Reshaping a nanobody against a single-stranded DNA-binding protein

The starting design is a 124-residue nanobody that sits against the C-terminal strand of a single-stranded DNA-binding protein from Crocinitomicaceae.

Target sequence: MNTVHNSVNLIGRTGINPVIRTFTNGVKLAKFSLATNETIFDPNGKTIKTQWHNLVAWGKKAELIEKYVKKGQMIAVEGKLINKVLTDLNGKKSKLTQIQVDEILLINQQLKHA

Starting nanobody: QVKLEESGGGLVQAGGSLRLSCAASERTLSKRAMAWFRQAPGAEREFVAVILSGSGITYYADSVKGRFTISRDNAKVTVYLQMNNLKREDTAVYFCAVYLDGVVTLNSKNYRYWGQGTQVTVSS

Co-folded model of the target and the binder:
């Protein structure tokens, strides 16, 4: 459940087909990326800035994502930010930011004859 | 038991406005995406608008963009469709629907719970 304390809303296109893992208890995890574009105007004209977002989805959502979401798919996403701190063998820390997906809208997908 | 009840339909002149309401019987539906579809006689149900459960991302069919606005009141577990500048091609039975699984589509065949529908008739 999203709250005002941690809520992300994005509309964009997926970058690759989602990567799916299935754990021993049968739970699925989907990992994929979403590109969002912003037009930036400066004295030399306009440019398109693309931001890439790491998305994760669990369980039934992951199962449906595996079935219906392909590279280049336009989707809307509601979710929340998850920040992870990874520590290497030397004690160096790095950050990984992911968006945990709560809800997706498939904007331009239509199933054809299978 | 999930029940959806549409209201607010009727007869209206072209260029006029109507506001449809869809009340849900179950409080848990405030956490679900809700959508409007419509069906003209002899046609398939067609997508009109959807509002997602969280911050309320909305999406509209091209034929209604700029004229229709979907909104929701989670306290009342009610979704609304404000229809402005109505045209004859908007004449249809309008249905409210709920999607359960968190991956929402624009395809009516993927929606499980439906209201009974409310008639909108746009004259002249």

All structures and outcomes here come from computation, and no affinity has been measured. Numbering runs sequentially along each chain, not by an antibody scheme, and residues belong to the binder unless assigned to the target.

In CDR3, Gly102 and Val104 form backbone hydrogen bonds with target Ile104, and Val104 also bonds to target Leu106. CDR2 hydrogen-bonds to target Asn9, Glu78 and Glu103, while Val50, Leu52 and Tyr59 cover target Leu105.

Following G102S, the complex shows improved predicted binding. Ser102 keeps the backbone bond to target Ile104 and adds contact with target Lys61, while Val103 now touches target Ile104. A small side chain probably fills space that glycine leaves empty. This variant becomes the best design so far.

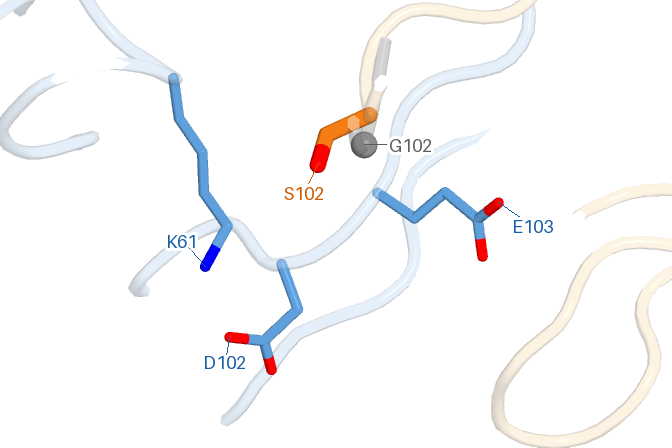
G102S beside target Lys61, Asp102 and Glu103, with the old side chain in gray, the new one in orange and target residues in blue. Only one of the repeated predictions is pictured each time, with dashes for its possible hydrogen bonds; the text counts only contacts that most of the models share.

N110D yields a binder predicted to grip the target about as firmly as the best design so far. Neither side chain makes lasting contact, so the new charge seems to matter little. Asn110 stays.

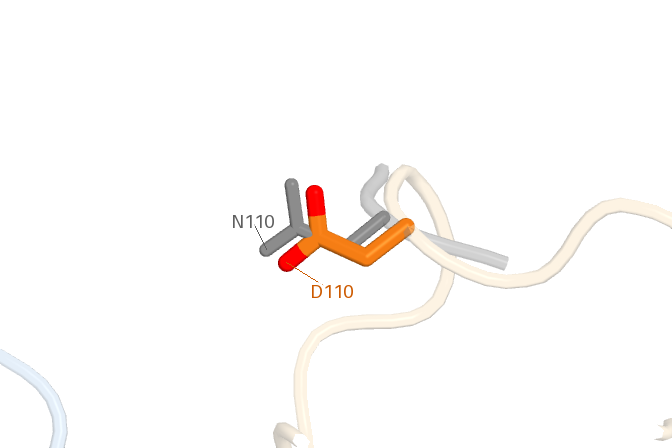
N110D, with no target residue near enough to draw.

With V103A/T105V/N107Y in place, the binder is predicted to fall far behind, and no reliable pose emerges. Val103 had lain against target Leu64, Ile104 and Leu106, Thr105 against target Gln109, and Asn107 only grazed target Leu111. Shrinking Val103 could leave a hydrophobic gap, but the three effects cannot be separated. None is kept.

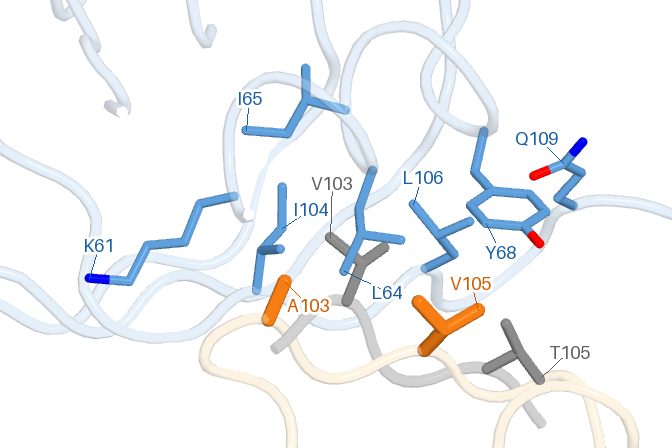
V103A and T105V near target Leu64, Ile104, Leu106 and Gln109.

The V104R variant performs far worse in the prediction and also lacks a dependable pose. Val104 rests on target Glu103 and Leu105 while its backbone pairs with the target strand. A long, charged arginine probably cannot fit without disturbing that pairing, even with a glutamate nearby. Valine stays.

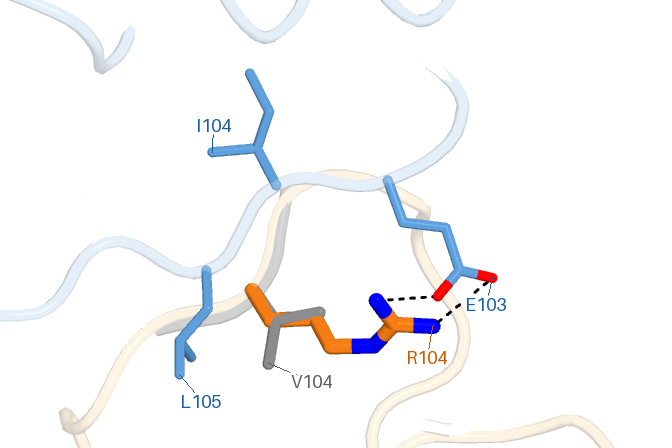
V104R beside target Glu103, Ile104 and Leu105.

Following V104A/N107Y, predicted binding is essentially unchanged. Ala104 gives up valine's side-chain contacts but keeps both backbone bonds, and Tyr107 reaches target Gln109 and Gln110. Either the gain offsets the loss or neither matters much. The pair is not adopted here.

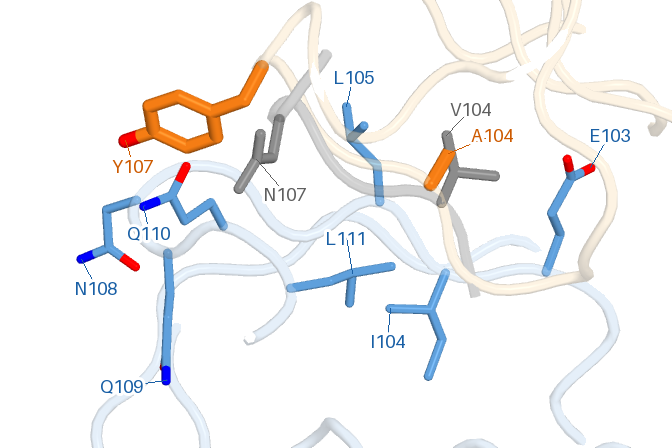
V104A and N107Y along target Glu103 to Leu105 and Asn108 to Leu111.

S53H/S55G/Y99I yields a binder expected to hold more firmly than the best design so far. His53 preserves serine's hydrogen bonds to target Glu103 and adds packing against it. Gly55 loses the bond to target Asn9 but keeps its backbone bond to target Glu78, and Ala33 gains one to target Glu103. Position 99 has no persistent contact before or after. The histidine ring is a plausible contributor, though its effect is not isolated. All three substitutions carry forward.

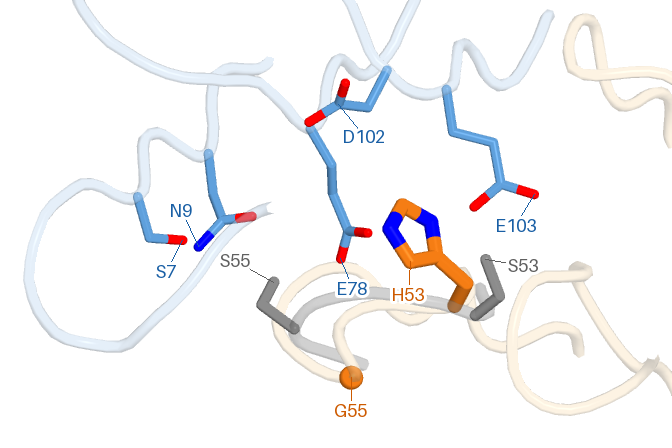
S53H and S55G near target Asn9, Glu78 and Glu103.

With Y59I/V104H/L106Y in place, the modelled binder underperforms by a wide margin. His104 loses both backbone bonds to the target strand, Ile59 trades target Ile107 for Leu111, and Tyr106 settles against that same leucine. The broken pairing would fit a lack of room at position 104, although the other changes may contribute. The variant is discarded.

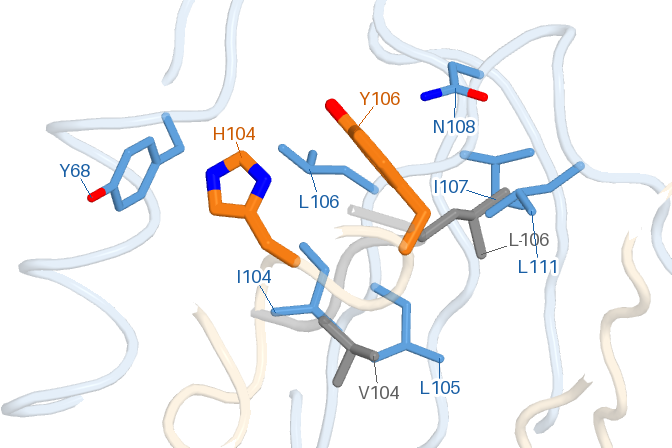
V104H and L106Y near target Ile104 to Asn108 and Leu111.

The D101G/S102T/K109E variant is predicted to perform on par with the best design so far. Gly101 loses contact with target Leu64, while Thr102 retains serine's interactions and also touches target Glu103. Position 109 only brushes the target's tail in either form. These small changes may cancel, and none is retained.

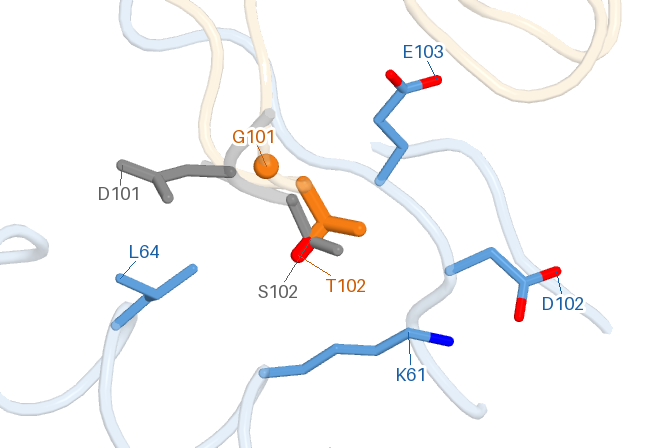
D101G and S102T near target Lys61, Leu64 and Glu103.

Following L52S/N107S, computed binding is severely impaired. Leu52 had spanned target Glu78, Glu103 and Leu105, whereas Ser52 offers only a hydrogen bond to Glu78. Gly54 loses its backbone bond to that glutamate, and Ser107 gives up contact with target Leu111. Lost nonpolar bulk at position 52 is a likely cause, though not a proven one. Both substitutions are dropped.

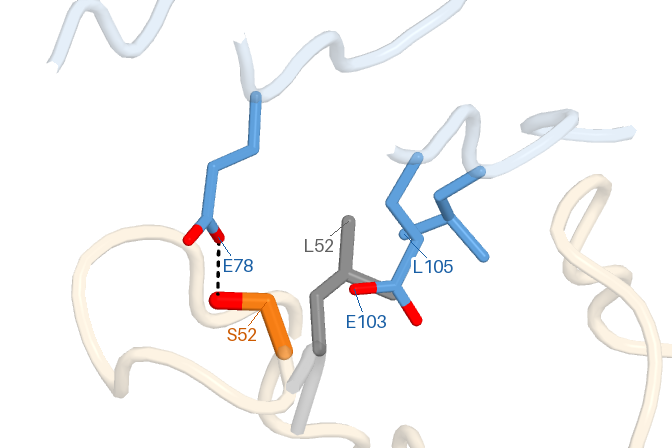
L52S among target Glu78, Glu103 and Leu105.

L52H/G56W/V104K yields a binder predicted to grip far less firmly, with no trustworthy pose. It puts a polar ring in place of Leu52, a large one on a glycine whose backbone bonds to target Glu78, and a long, charged side chain at position 104. Any of these could be disruptive, and none is kept.

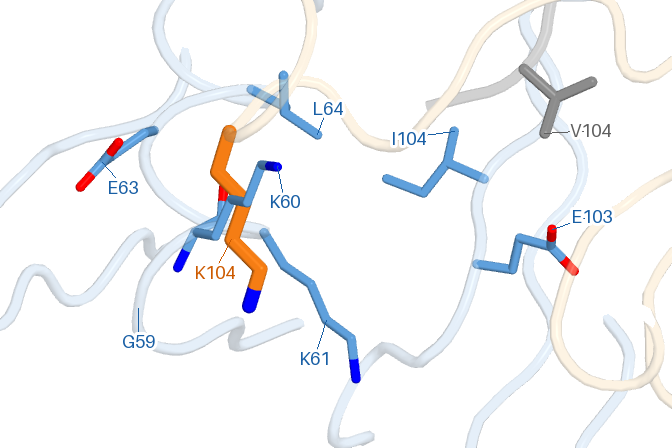
V104K laid onto the earlier design's pose, near target Lys61, Leu64, Glu103 and Ile104.

With R32Y/A33G in place, the model has the binder outbinding the best design so far. Position 32 still only skims target Glu103, and Gly33 keeps alanine's backbone bond to it. His53 gains a hydrogen bond to target Glu78, perhaps because CDR1 now lets it settle differently, but the substituted residues' own contacts do not explain the gain. Both carry forward.

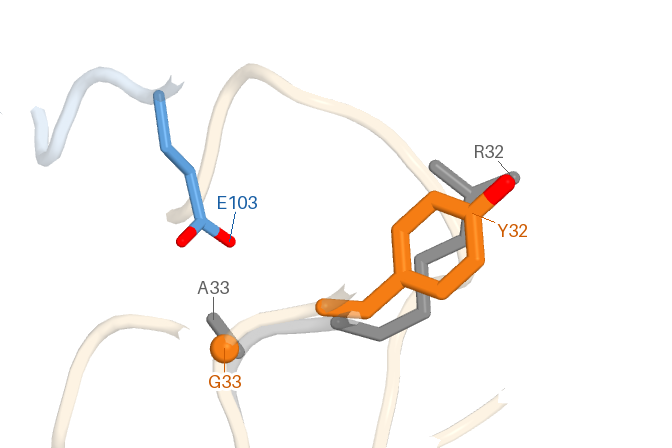
R32Y and A33G beside target Glu103.

The D101E/V104A/N107Y variant performs better in the prediction. Glu101 maintains contact with target Leu64, Ala104 keeps only the backbone bonds, and Tyr107 meets target Gln109 and Gln110. Leu52 and Val103 gain contact with target Ile104, and Ser102 with target Glu103, suggesting a closer fit. V104A/N107Y was neutral earlier, so the difference may lie in Glu101 or in the substitutions adopted since. All three are retained.

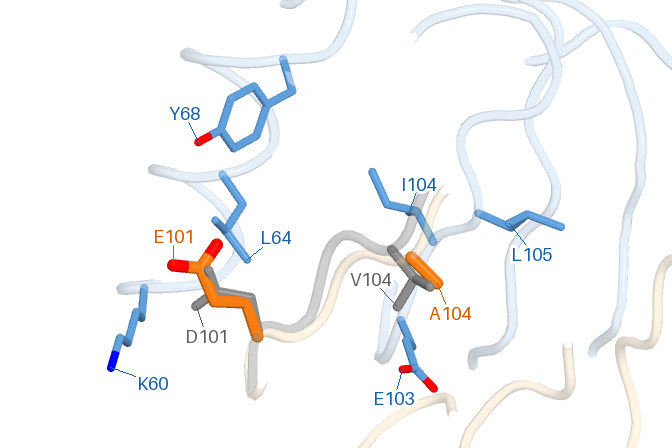
D101E and V104A near target Lys60, Leu64 and Glu103 to Leu105.

Following L52F, predicted binding drops sharply. Phenylalanine keeps leucine's partners and adds target Ala76 and Val77, but His53 and Gly55 lose their hydrogen bonds to target Glu78. The larger ring seems to push CDR2 out of position, so touching more of the target need not help. Leu52 stays.

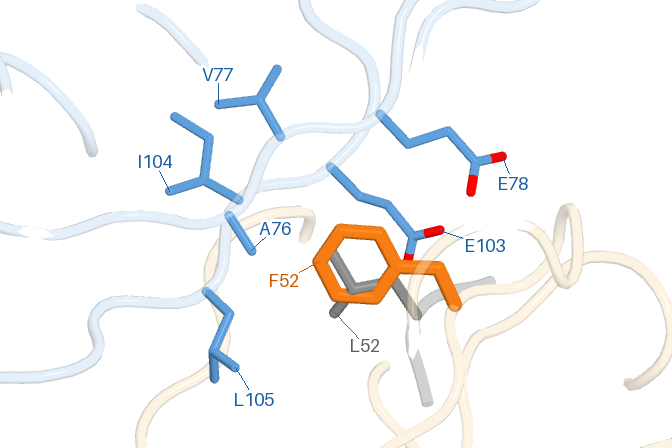
L52F against target Ala76 to Glu78 and Glu103 to Leu105.

K31R/A104V/Y107P yields a binder expected to hold less firmly than the best design so far. Arg31, like lysine, hardly reaches target Glu103, and Pro107 loses most of tyrosine's contact. Val104 regains its packing on target Glu103 and Leu105, but the recently gained contacts of Leu52, Ser102 and Val103 disappear. Alanine may permit a closer approach, or proline may constrain the loop. The variant is set aside.

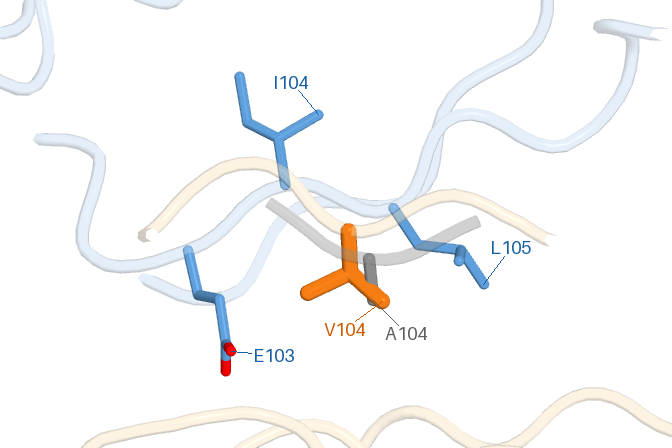
A104V beside target Glu103, Ile104 and Leu105.

With G33Y/Y107N in place, the binder is predicted to lag far behind. Tyr33 lies against target Glu103 and hydrogen-bonds to it, replacing glycine's backbone bond, while Asn107 only grazes target Gln110. His53 loses its bond to target Glu78, and Glu101 and Ser102 leave target Leu64 and Lys61. A bulky ring at position 33 may wedge the surfaces apart. Neither substitution is kept.

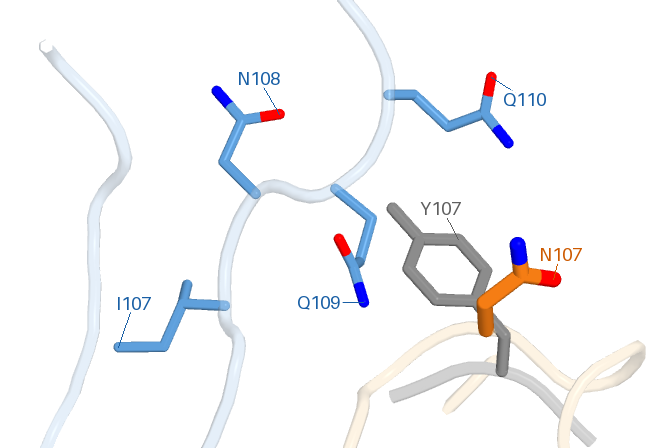
Y107N near target Ile107 to Gln110.

The Y32K/G55Y variant performs far worse in the model. Lys32 makes no stable contact, and Tyr55 touches target Val4 while losing the backbone bond to target Glu78. Gly33 and Leu52 also lose hold of target Glu103, and Val50 of target Leu105. The CDR2 turn may need a small residue here, though Lys32 could share responsibility. The variant is not adopted.

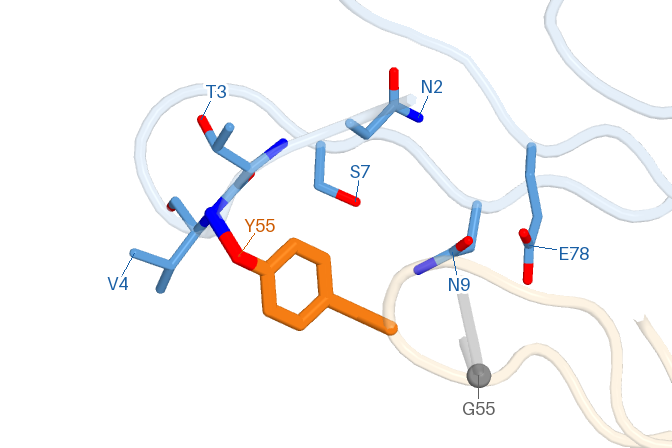
G55Y near target Val4, Asn9 and Glu78.

Following Y107N alone, predicted binding is about the same. Contact with target Gln109 and Gln110 disappears, as does some neighboring contact with target Leu111, so this peripheral packing appears to count for little. That also points to G33Y as the main liability in G33Y/Y107N. Tyr107 stays.

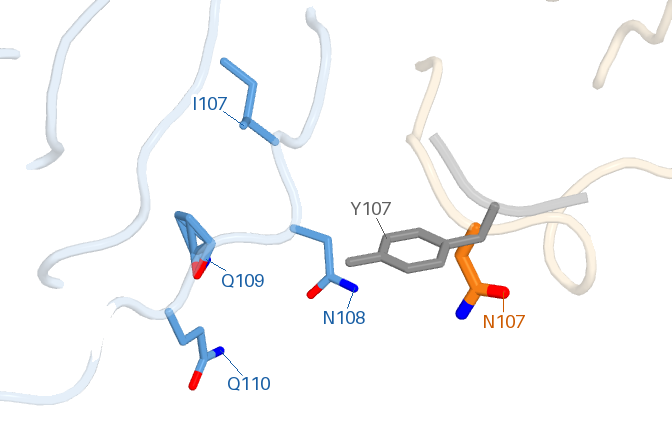
Y107N beside target Gln109 and Gln110.

The best design overall combines R32Y/A33G/S53H/S55G/Y99I/D101E/G102S/V104A/N107Y. It is predicted to bind far better than the starting nanobody, and its interface is modelled with confidence.

Final nanobody: QVKLEESGGGLVQAGGSLRLSCAASERTLSKYGMAWFRQAPGAEREFVAVILHGGGITYYADSVKGRFTISRDNAKVTVYLQMNNLKREDTAVYFCAVILESVATLYSKNYRYWGQGTQVTVSS

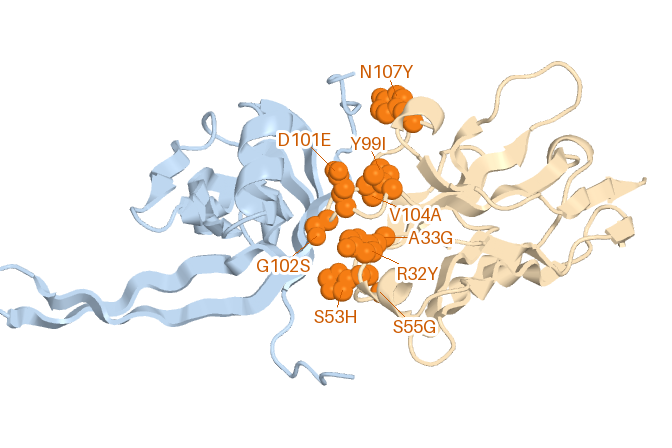
The final complex, with the target in pale blue, the binder in pale orange and side chains that differ from the start as orange spheres.

For this target, the predictions favor backbone pairing from binder positions 102 and 104 to target Ile104 and Leu106. Serine suits position 102, and alanine or valine suits 104, whereas every variant with arginine, lysine or histidine at 104 fares much worse. Val103 supplies nonpolar contact with target Leu64, Ile104 and Leu106, and Val50 and Tyr59 cover target Leu105.

The predictions also favor a close fit around target Glu78 and Glu103. This comes from leucine at position 52, a hydrogen-bonding residue such as histidine at 53, and small residues at 33 and 54 to 56 whose backbones can reach the carboxylates. Polar or aromatic replacements for Leu52, and large rings at 33, 55 or 56, are best avoided. Contacts with the target's tail appear less valuable than preserving these central hydrogen bonds.